User: How does an antibody grip a helical surface where leucines and aromatic rings lie among charged side chains? The target is the valyl-tRNA synthetase modifier from Muldoonvirus, possibly just one domain of it.

Target: MVKIVLGTILGLSLAMPATAKIYDPVMEENLKIARMFCVENSDCVNLLALELDDAYRKGKRLQGSDRPWNLNVNRQTKELTTLCDTAPNKQVCNVYRMKLLERFIEGLDGL

Starting Fv: VH: EVQLVESGGGLVQPGGSLRLSCAASGFDKDAPISHWVRQAPGKGLEWVAYIGPSNKLMDYADSVKGRFTISADTSKNTAYLQMNSLRAEDTAVYYCARGPQPIFLSWRGPFAYWGQGTLVTVSS VL: DIQMTQSPSSLSASVGDRVTITCRASQDISSYLAWYQQKPGKAPKLLIYSSDYLLSGVPSRFSGSGSGTDFTLTISSLQPEDFATYYCQQGKRHPWTFGQGTKVEIK

Computed backbone of the complex, before any changes:
Amino acid sequence: MVKIVLGTILGLSLAMPATAKIYDPVMEENLKIARMFCVENSDCVNLLALELDDAYRKGKRLQGSDRPWNLNVNRQTKELTTLCDTAPNKQVCNVYRMKLLERFIEGLDGL
Amino acid sequence: EVQLVESGGGLVQPGGSLRLSCAASGFDKDAPISHWVRQAPGKGLEWVAYIGPSNKLMDYADSVKGRFTISADTSKNTAYLQMNSLRAEDTAVYYCARGPQPIFLSWRGPFAYWGQGTLVTVSS
Amino acid sequence: DIQMTQSPSSLSASVGDRVTITCRASQDISSYLAWYQQKPGKAPKLLIYSSDYLLSGVPSRFSGSGSGTDFTLTISSLQPEDFATYYCQQGKRHPWTFGQGTKVEIK
């Protein structure tokens, strides 16, 4: 469970109910990263943030597994290999692919 | 204020040709990136084609390869679907569609923005 | 190509009923699954993406679930305006295939 950050817009920043105060630092980081790739489009930001969250959650589920760290990373790297094959701008797409891998590793490490 | 508007549908004989247009407005960048999705009467949805920025990246469903050509005019923020050698099974409402993704992921779904559709009827 | 199979093809239900529609992918698509609603004569409307994320403005009675190959769209309390055809679509691997659709009819 996350907590509301004091000194910010309390309970009204996202039209939150008076009794439900959730600060999710994992999702805030996903949103921060997504905003690097989306310009003033909340659907774009939300879509990318959810993909980043999926990457984090995949890593988190493997925390404490018997599989060695480097093998988990290598498998995830292989799964992302083709992400950018048909991308209009492969350079920007590869920056995003690296962000996805970084989020996975952060989840794997418990960060 | 994102808007996609299709035009150019109509009645055509088998073997004939039509050119559909998809005019786009309200996107972050003036790039007539679009997907085409069609729906035969009483049937489901079928992805048909995609064009990325600058006419450099296009892709087609196997059912239309060699017969349909997608292109774009960036000055008009408009994509075109040139349909040649039309067959009865090409009869459908044709929608243009696009997701909220940034340009470098524009070839992917899901599709949050759709035009109203334009009907193509291929009949003798 | 990834085949998407919906169940059932059609159903009839009363206002207030809980309605469940399933979608199965022929191979693992992780959570890359979207749900669309289409009313007669209209373009499809995106309801849910990433398997379970509700698009802003979509009523909370709609929900999605699933990962891998099996996915579910649920309408917790069917309303008269929910009469429509629903489509799933995978977003994992090109080409972007759709399910065949599920027509929901109000009794």

Expert: It has to cover the greasy parts without stranding the charges. Here the heavy chain (HC) starts with its CDR-H3 loop against Phe37, Leu47, Leu48 and Tyr96, while the light chain (LC) lies along Asn46, Leu50 and Glu51. Numbering is sequential along each chain, and residues without HC or LC are the target's. All structures and binding effects here come from prediction, not laboratory testing.

User: Is the variant with LC Y32H and Y49R a stronger binder than the start?

Expert: No, it is predicted to be far weaker. LC Tyr32 hydrogen-bonds to Glu51, and framework LC Tyr49 rests on Asn46, Leu47 and Leu50. The variant has no reliable pose; a charge beside those leucines may be costly.

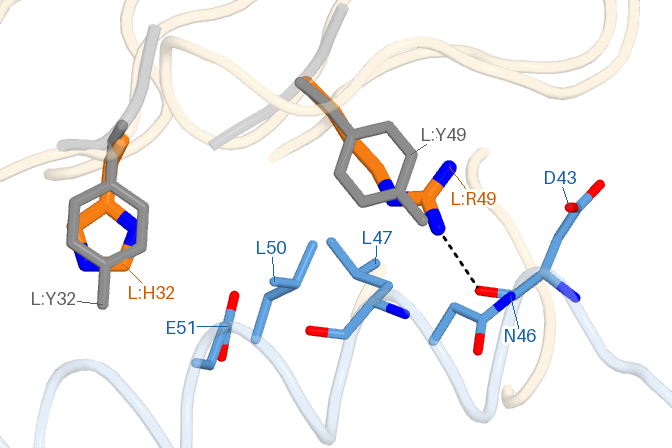
LC Y32H and Y49R near Leu47, Leu50 and Glu51, with old side chains gray, new ones orange and target residues blue. These views use one predicted model apiece and draw its polar contacts as dashes; the text goes by what most predictions agree on, which may be fewer bonds.

User: Is binding gained or reduced with HC P53W and LC Y53V?

Expert: Reduced, in the prediction. HC Pro53 sits against Pro88, and LC Tyr53 covers Asn46 and Leu50. Tryptophan may crowd the first spot or valine underfill the second, but no dependable pose emerges to tell.

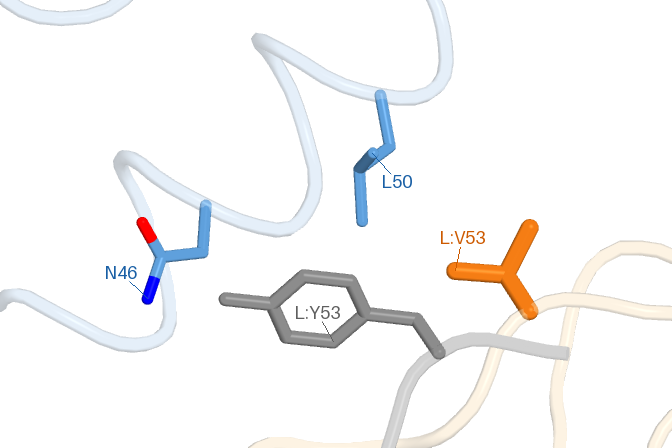
LC Y53V beside Asn46 and Leu50.

User: I'm thinking about HC L57N with LC S50K. Worth it?

Expert: Probably, yes. A gain is predicted, making this the current lead. LC Lys50 keeps serine's contact with Leu50 and adds a salt bridge to Asp54. That plausibly outweighs HC Asn57 only grazing Pro88, where leucine packed.

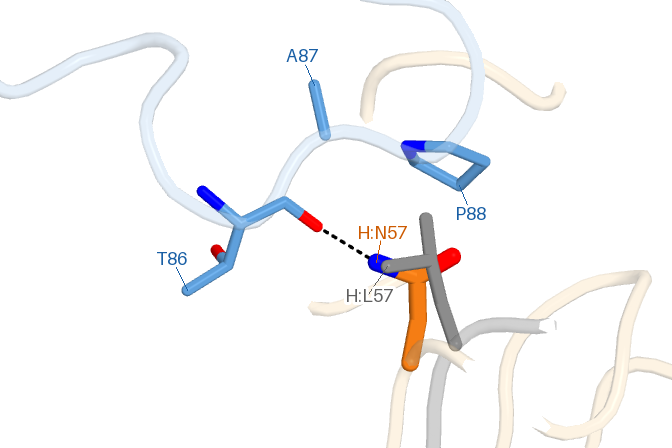
HC L57N beside Thr86, Ala87 and Pro88.

User: Do HC L105Y and Y113L make a stronger binder than the current lead?

Expert: No, a far weaker one is expected. HC Leu105 nestles against Leu48 and Tyr96, while HC Tyr113 just brushes Asn41. The pose becomes uncertain, perhaps because a larger, hydroxyl-bearing ring fits the leucine's place poorly.

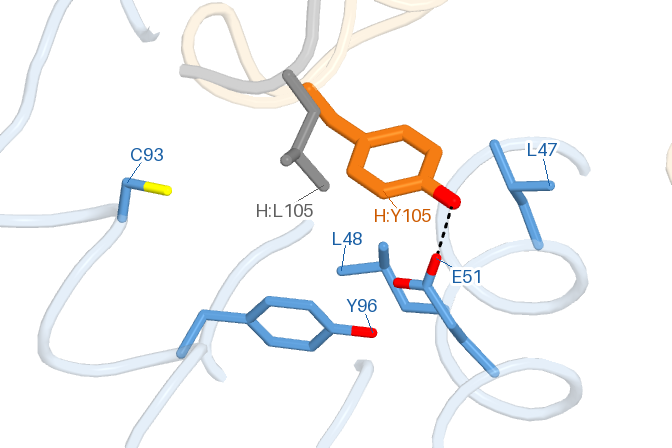
HC L105Y near Leu48, Cys93 and Tyr96.

User: Is binding gained or reduced with LC L55I and S56K?

Expert: Predicted binding is reduced. Both original residues meet Asp43, LC Ser56 through hydrogen bonds. The binder shifts, leaving LC Ile55 without a steady partner and LC Lys56 against Val5. These changes alone don't establish the cause.

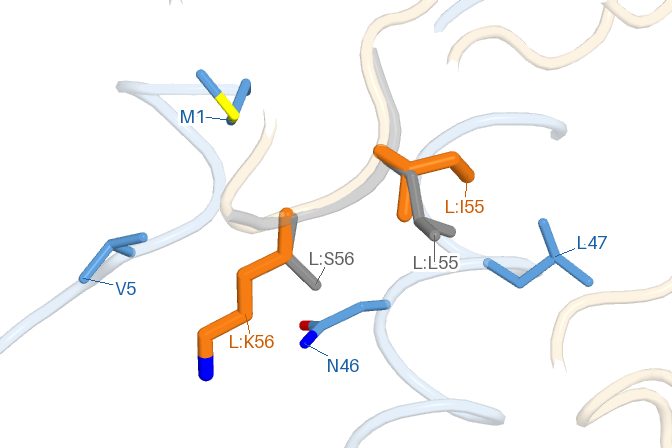
LC L55I and S56K with Val5, Asn46 and Leu47, the old binder overlaid on the new pose.

User: Are HC P100Q, HC F104L and LC Y53F worth trying?

Expert: Probably not; binding is predicted to fall sharply. HC Pro100 touches Asp43, LC Tyr53 touches Leu50, and HC Phe104 fills a hydrophobic patch of Phe37, Val92, Cys93 and Tyr96. No convincing pose remains. Losing that ring or the proline's rigidity could be responsible.

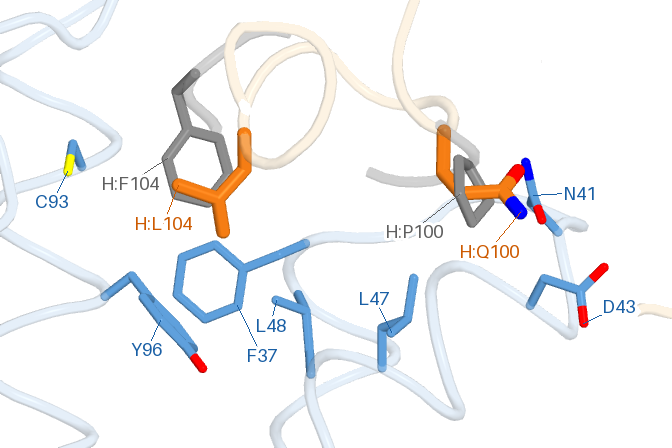
HC P100Q and F104L with Phe37, Asp43, Cys93 and Tyr96.

User: Is the variant with HC Y50G, LC Y32L and LC L55Q stronger?

Expert: No, it is modelled as far weaker, with no trustworthy pose. HC Tyr50 skims Pro88, and LC Leu55 leans on Asp43. Leucine cannot make LC Tyr32's hydrogen bond to Glu51, one possible cause among the three edits.

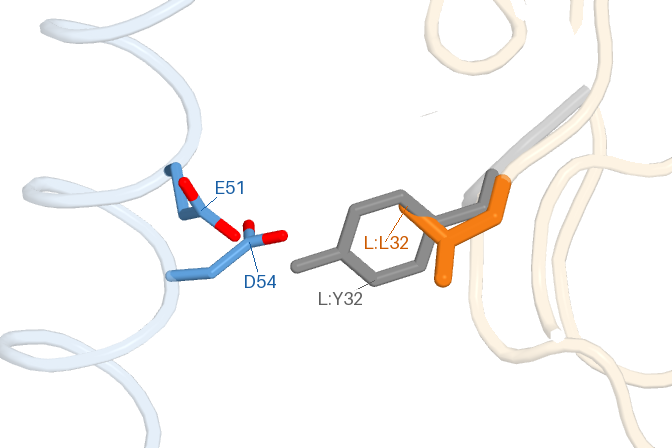
LC Y32L near Glu51 and Asp54, the variant laid onto the earlier pose.

User: Is binding gained or reduced with HC W107F, LC K50F and LC S56E?

Expert: A large gain is predicted, and this becomes the current lead. HC Phe107 settles on Ala87, where tryptophan made only glancing contact. LC Phe50 gives up the salt bridge but spreads over Leu50, Glu51 and Asp54, and LC Tyr53 gains a hydrogen bond to Asn46. Closer packing seems to outweigh LC Glu56 losing serine's bonds to Asp43.

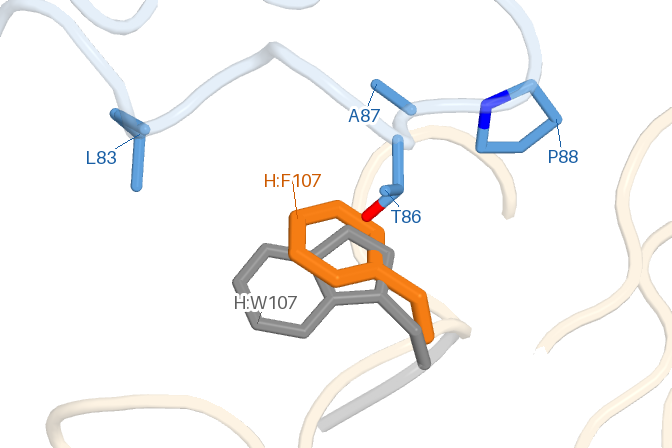
HC W107F beside Leu83, Thr86, Ala87 and Pro88.

User: What about HC F104T, HC S106D and LC Y49R? Worth it?

Expert: Probably not; a steep fall is expected, and the pose is unresolved. The edits strip rings from the Phe37 patch and from Leu47 and Leu50, and add charge where HC Ser106 grazes Pro88. Such nonpolar surfaces probably offer little to polar replacements.

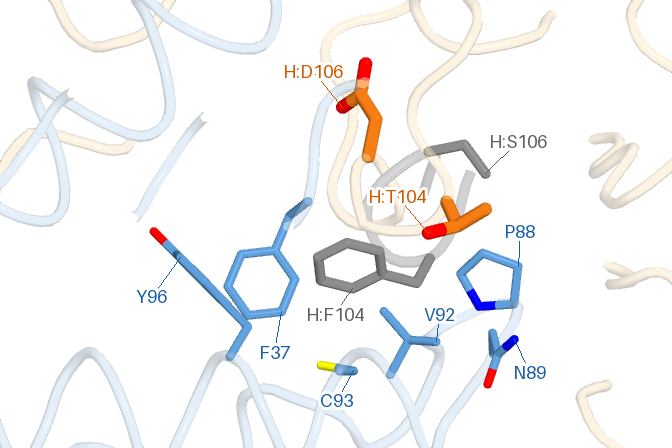
HC F104T and S106D near Phe37, Pro88, Val92 and Tyr96.

User: Do LC E56S and K92R give a stronger binder?

Expert: No, the prediction is about equivalent, so the current lead stays. Neither residue at LC 56 holds a steady contact. LC Arg92 adds a salt bridge to Glu79 but, like lysine, sits near the positive Lys58, which may limit any benefit.

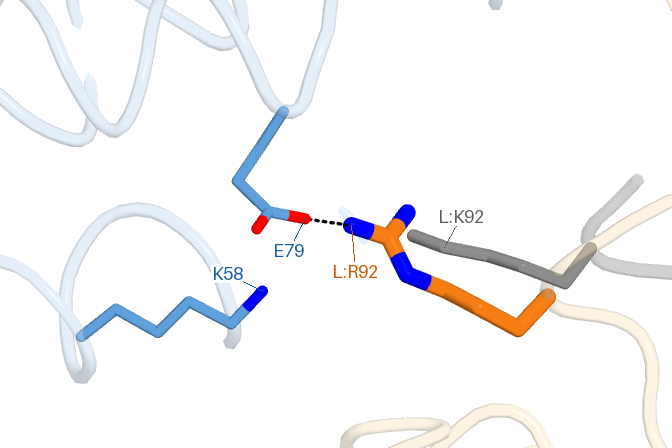
LC K92R with Lys58 and Glu79.

User: Is binding gained or reduced with HC R108Y, LC F50K and LC L55H?

Expert: Greatly reduced, by prediction, with no credible pose. LC Leu55 has no stable contact to lose by now. However, HC Arg108's salt bridge to Glu51 and LC Phe50's packing on that same residue go together, which could explain the fall.

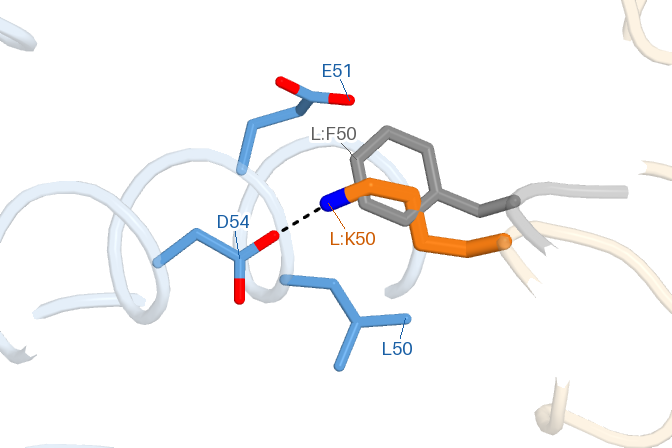
LC F50K beside Leu50, Glu51 and Asp54.

User: I'm considering HC N57R with LC F50L. Worth it?

Expert: Probably, yes. Binding is predicted to improve, so this is now the current lead. HC Arg57 extends asparagine's Pro88 contact to Thr86, and LC Leu50 covers the same residues as phenylalanine, suggesting a ring is unnecessary there. LC Tyr53 leaves Asn46, but HC Phe107 gains Pro88 and HC Tyr113 hydrogen-bonds to Asp43.

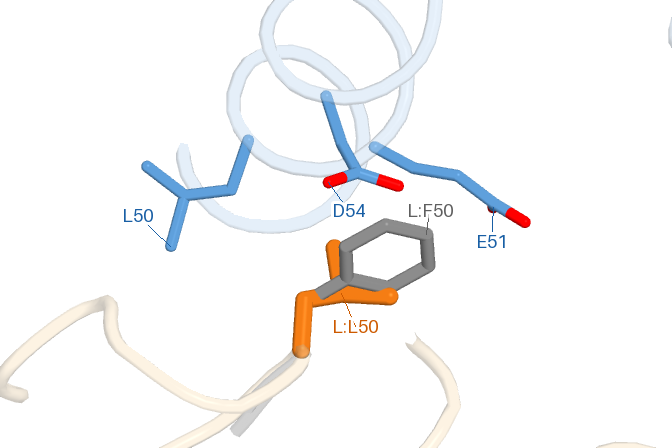
LC F50L with the target's Leu50, Glu51 and Asp54, the old binder overlaid on the new pose.

User: Is the variant with LC S31I, L50S and Y53T stronger?

Expert: No, it is computed to be far weaker, and the pose moves. LC Ile31 packs but cannot make serine's hydrogen bonds to Asp54 and Lys58. LC Thr53 loses tyrosine's bonds to Asp53, Asp54 and Arg57, and like LC Ser50 reaches only the target's Leu50. Dismantling this polar network probably hurts.

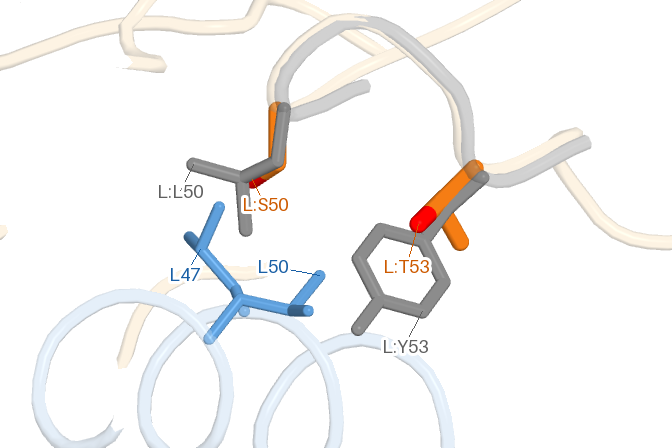
LC L50S and Y53T near the target's Leu47 and Leu50, the old binder overlaid on the new pose.

User: Is binding gained or reduced with HC I103L and F107L?

Expert: Much reduced, the prediction says. Either residue at HC 103 merely brushes Pro88. HC Phe107 by now lies across Thr86, Ala87, Pro88 and Cys93, whereas leucine scarcely reaches Thr86 and the binder shifts. Lost ring coverage is the likelier cause.

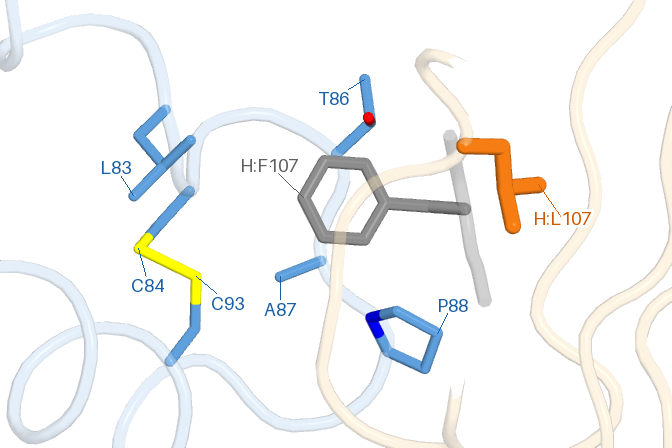
HC F107L with Thr86, Ala87, Pro88 and Cys93.

User: Are HC Y50Q and P53F worthwhile?

Expert: Probably not; a large loss is predicted. Both positions lose touch with Pro88. In the altered pose HC Ser106 hydrogen-bonds to Thr86, but HC Phe107 leaves Thr86 and Ala87. The compact proline may suit this loop better than a bulky ring.

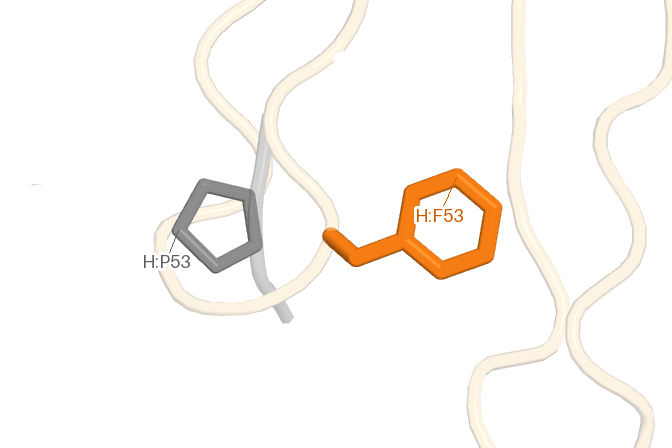
HC P53F, the old binder overlaid on the new pose, with no target residue close enough to draw.

User: Do HC R57D and D59R make a stronger binder?

Expert: No, a weaker one is predicted. HC Arg59 rests on Thr86, which aspartate only grazed, but HC Asp57 gives up most of arginine's contact with Thr86 and Pro88. A short, charged side chain may suit that uncharged loop poorly.

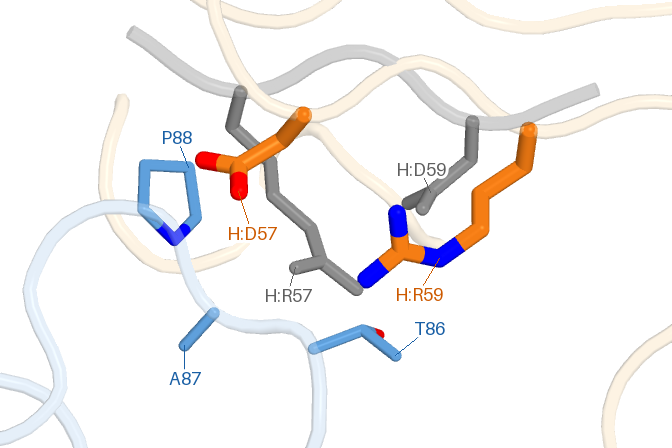
HC R57D and D59R beside Thr86, Ala87 and Pro88.

User: Is binding gained or reduced with HC F104L and LC Y49S?

Expert: It is predicted to drop greatly. HC Leu104 stays in the hydrophobic patch, trading Val92 for Leu48, but LC Ser49 hardly reaches Leu47 and loses the target's Leu50. The pose shifts, pulling HC Pro100 and HC Gln101 off Leu47. Exposing those leucines may be the larger cost.

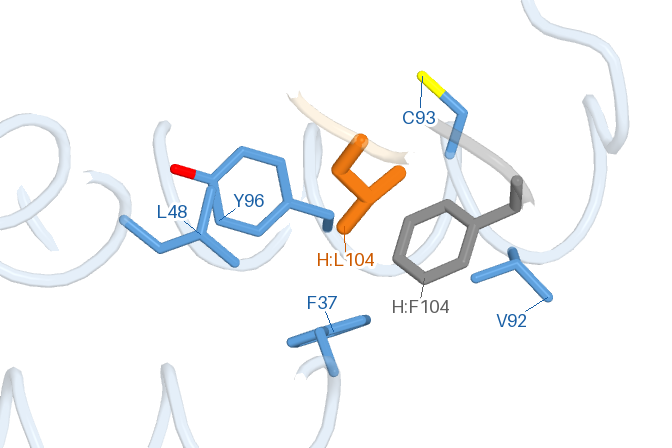
HC F104L among Phe37, Leu48, Val92 and Tyr96, the old binder overlaid on the new pose.

User: Which design comes out best overall?

Expert: The current lead, carrying HC L57R, HC W107F, LC S50L and LC S56E. Its predicted binding is far better than the start's, with a confidently modelled interface.

Final Fv: VH: EVQLVESGGGLVQPGGSLRLSCAASGFDKDAPISHWVRQAPGKGLEWVAYIGPSNKRMDYADSVKGRFTISADTSKNTAYLQMNSLRAEDTAVYYCARGPQPIFLSFRGPFAYWGQGTLVTVSS VL: DIQMTQSPSSLSASVGDRVTITCRASQDISSYLAWYQQKPGKAPKLLIYLSDYLLEGVPSRFSGSGSGTDFTLTISSLQPEDFATYYCQQGKRHPWTFGQGTKVEIK

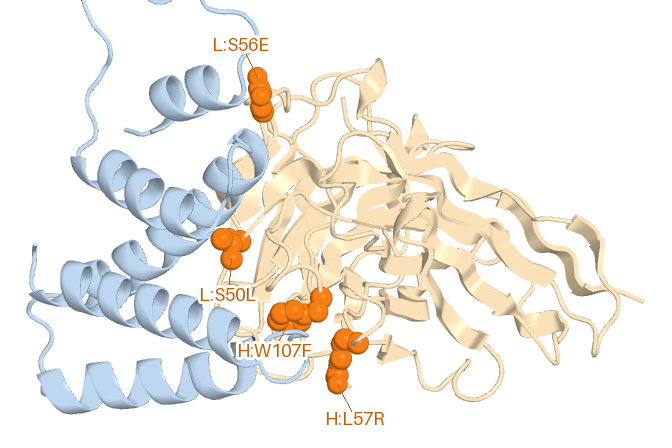
The final complex, target pale blue and binder pale orange, with changed side chains as orange spheres.

User: So what does this target want from a binder?

Expert: The predictions favor a hydrophobic center with polar partners around it, though edits come in groups, so each position's share is inferred. The center uses HC Phe104 and HC Leu105 around Tyr96, HC Phe107 across the loop from Thr86 to Pro88, and LC Tyr49 over Leu47 and Leu50. LC 50 does best with leucine or phenylalanine, while compact HC Pro53 and long HC Arg57 meet Pro88.

Around that, they favor HC Arg108 and LC Tyr32 for Glu51, and hydroxyls at LC Ser31 and LC Tyr53 for the charged stretch from Asp53 to Lys58. They argue against shrinking the contacting phenylalanines and tyrosines, putting charge at LC 49 or adding bulk at HC 53 or HC 105, and they suggest that an extra salt bridge need not help.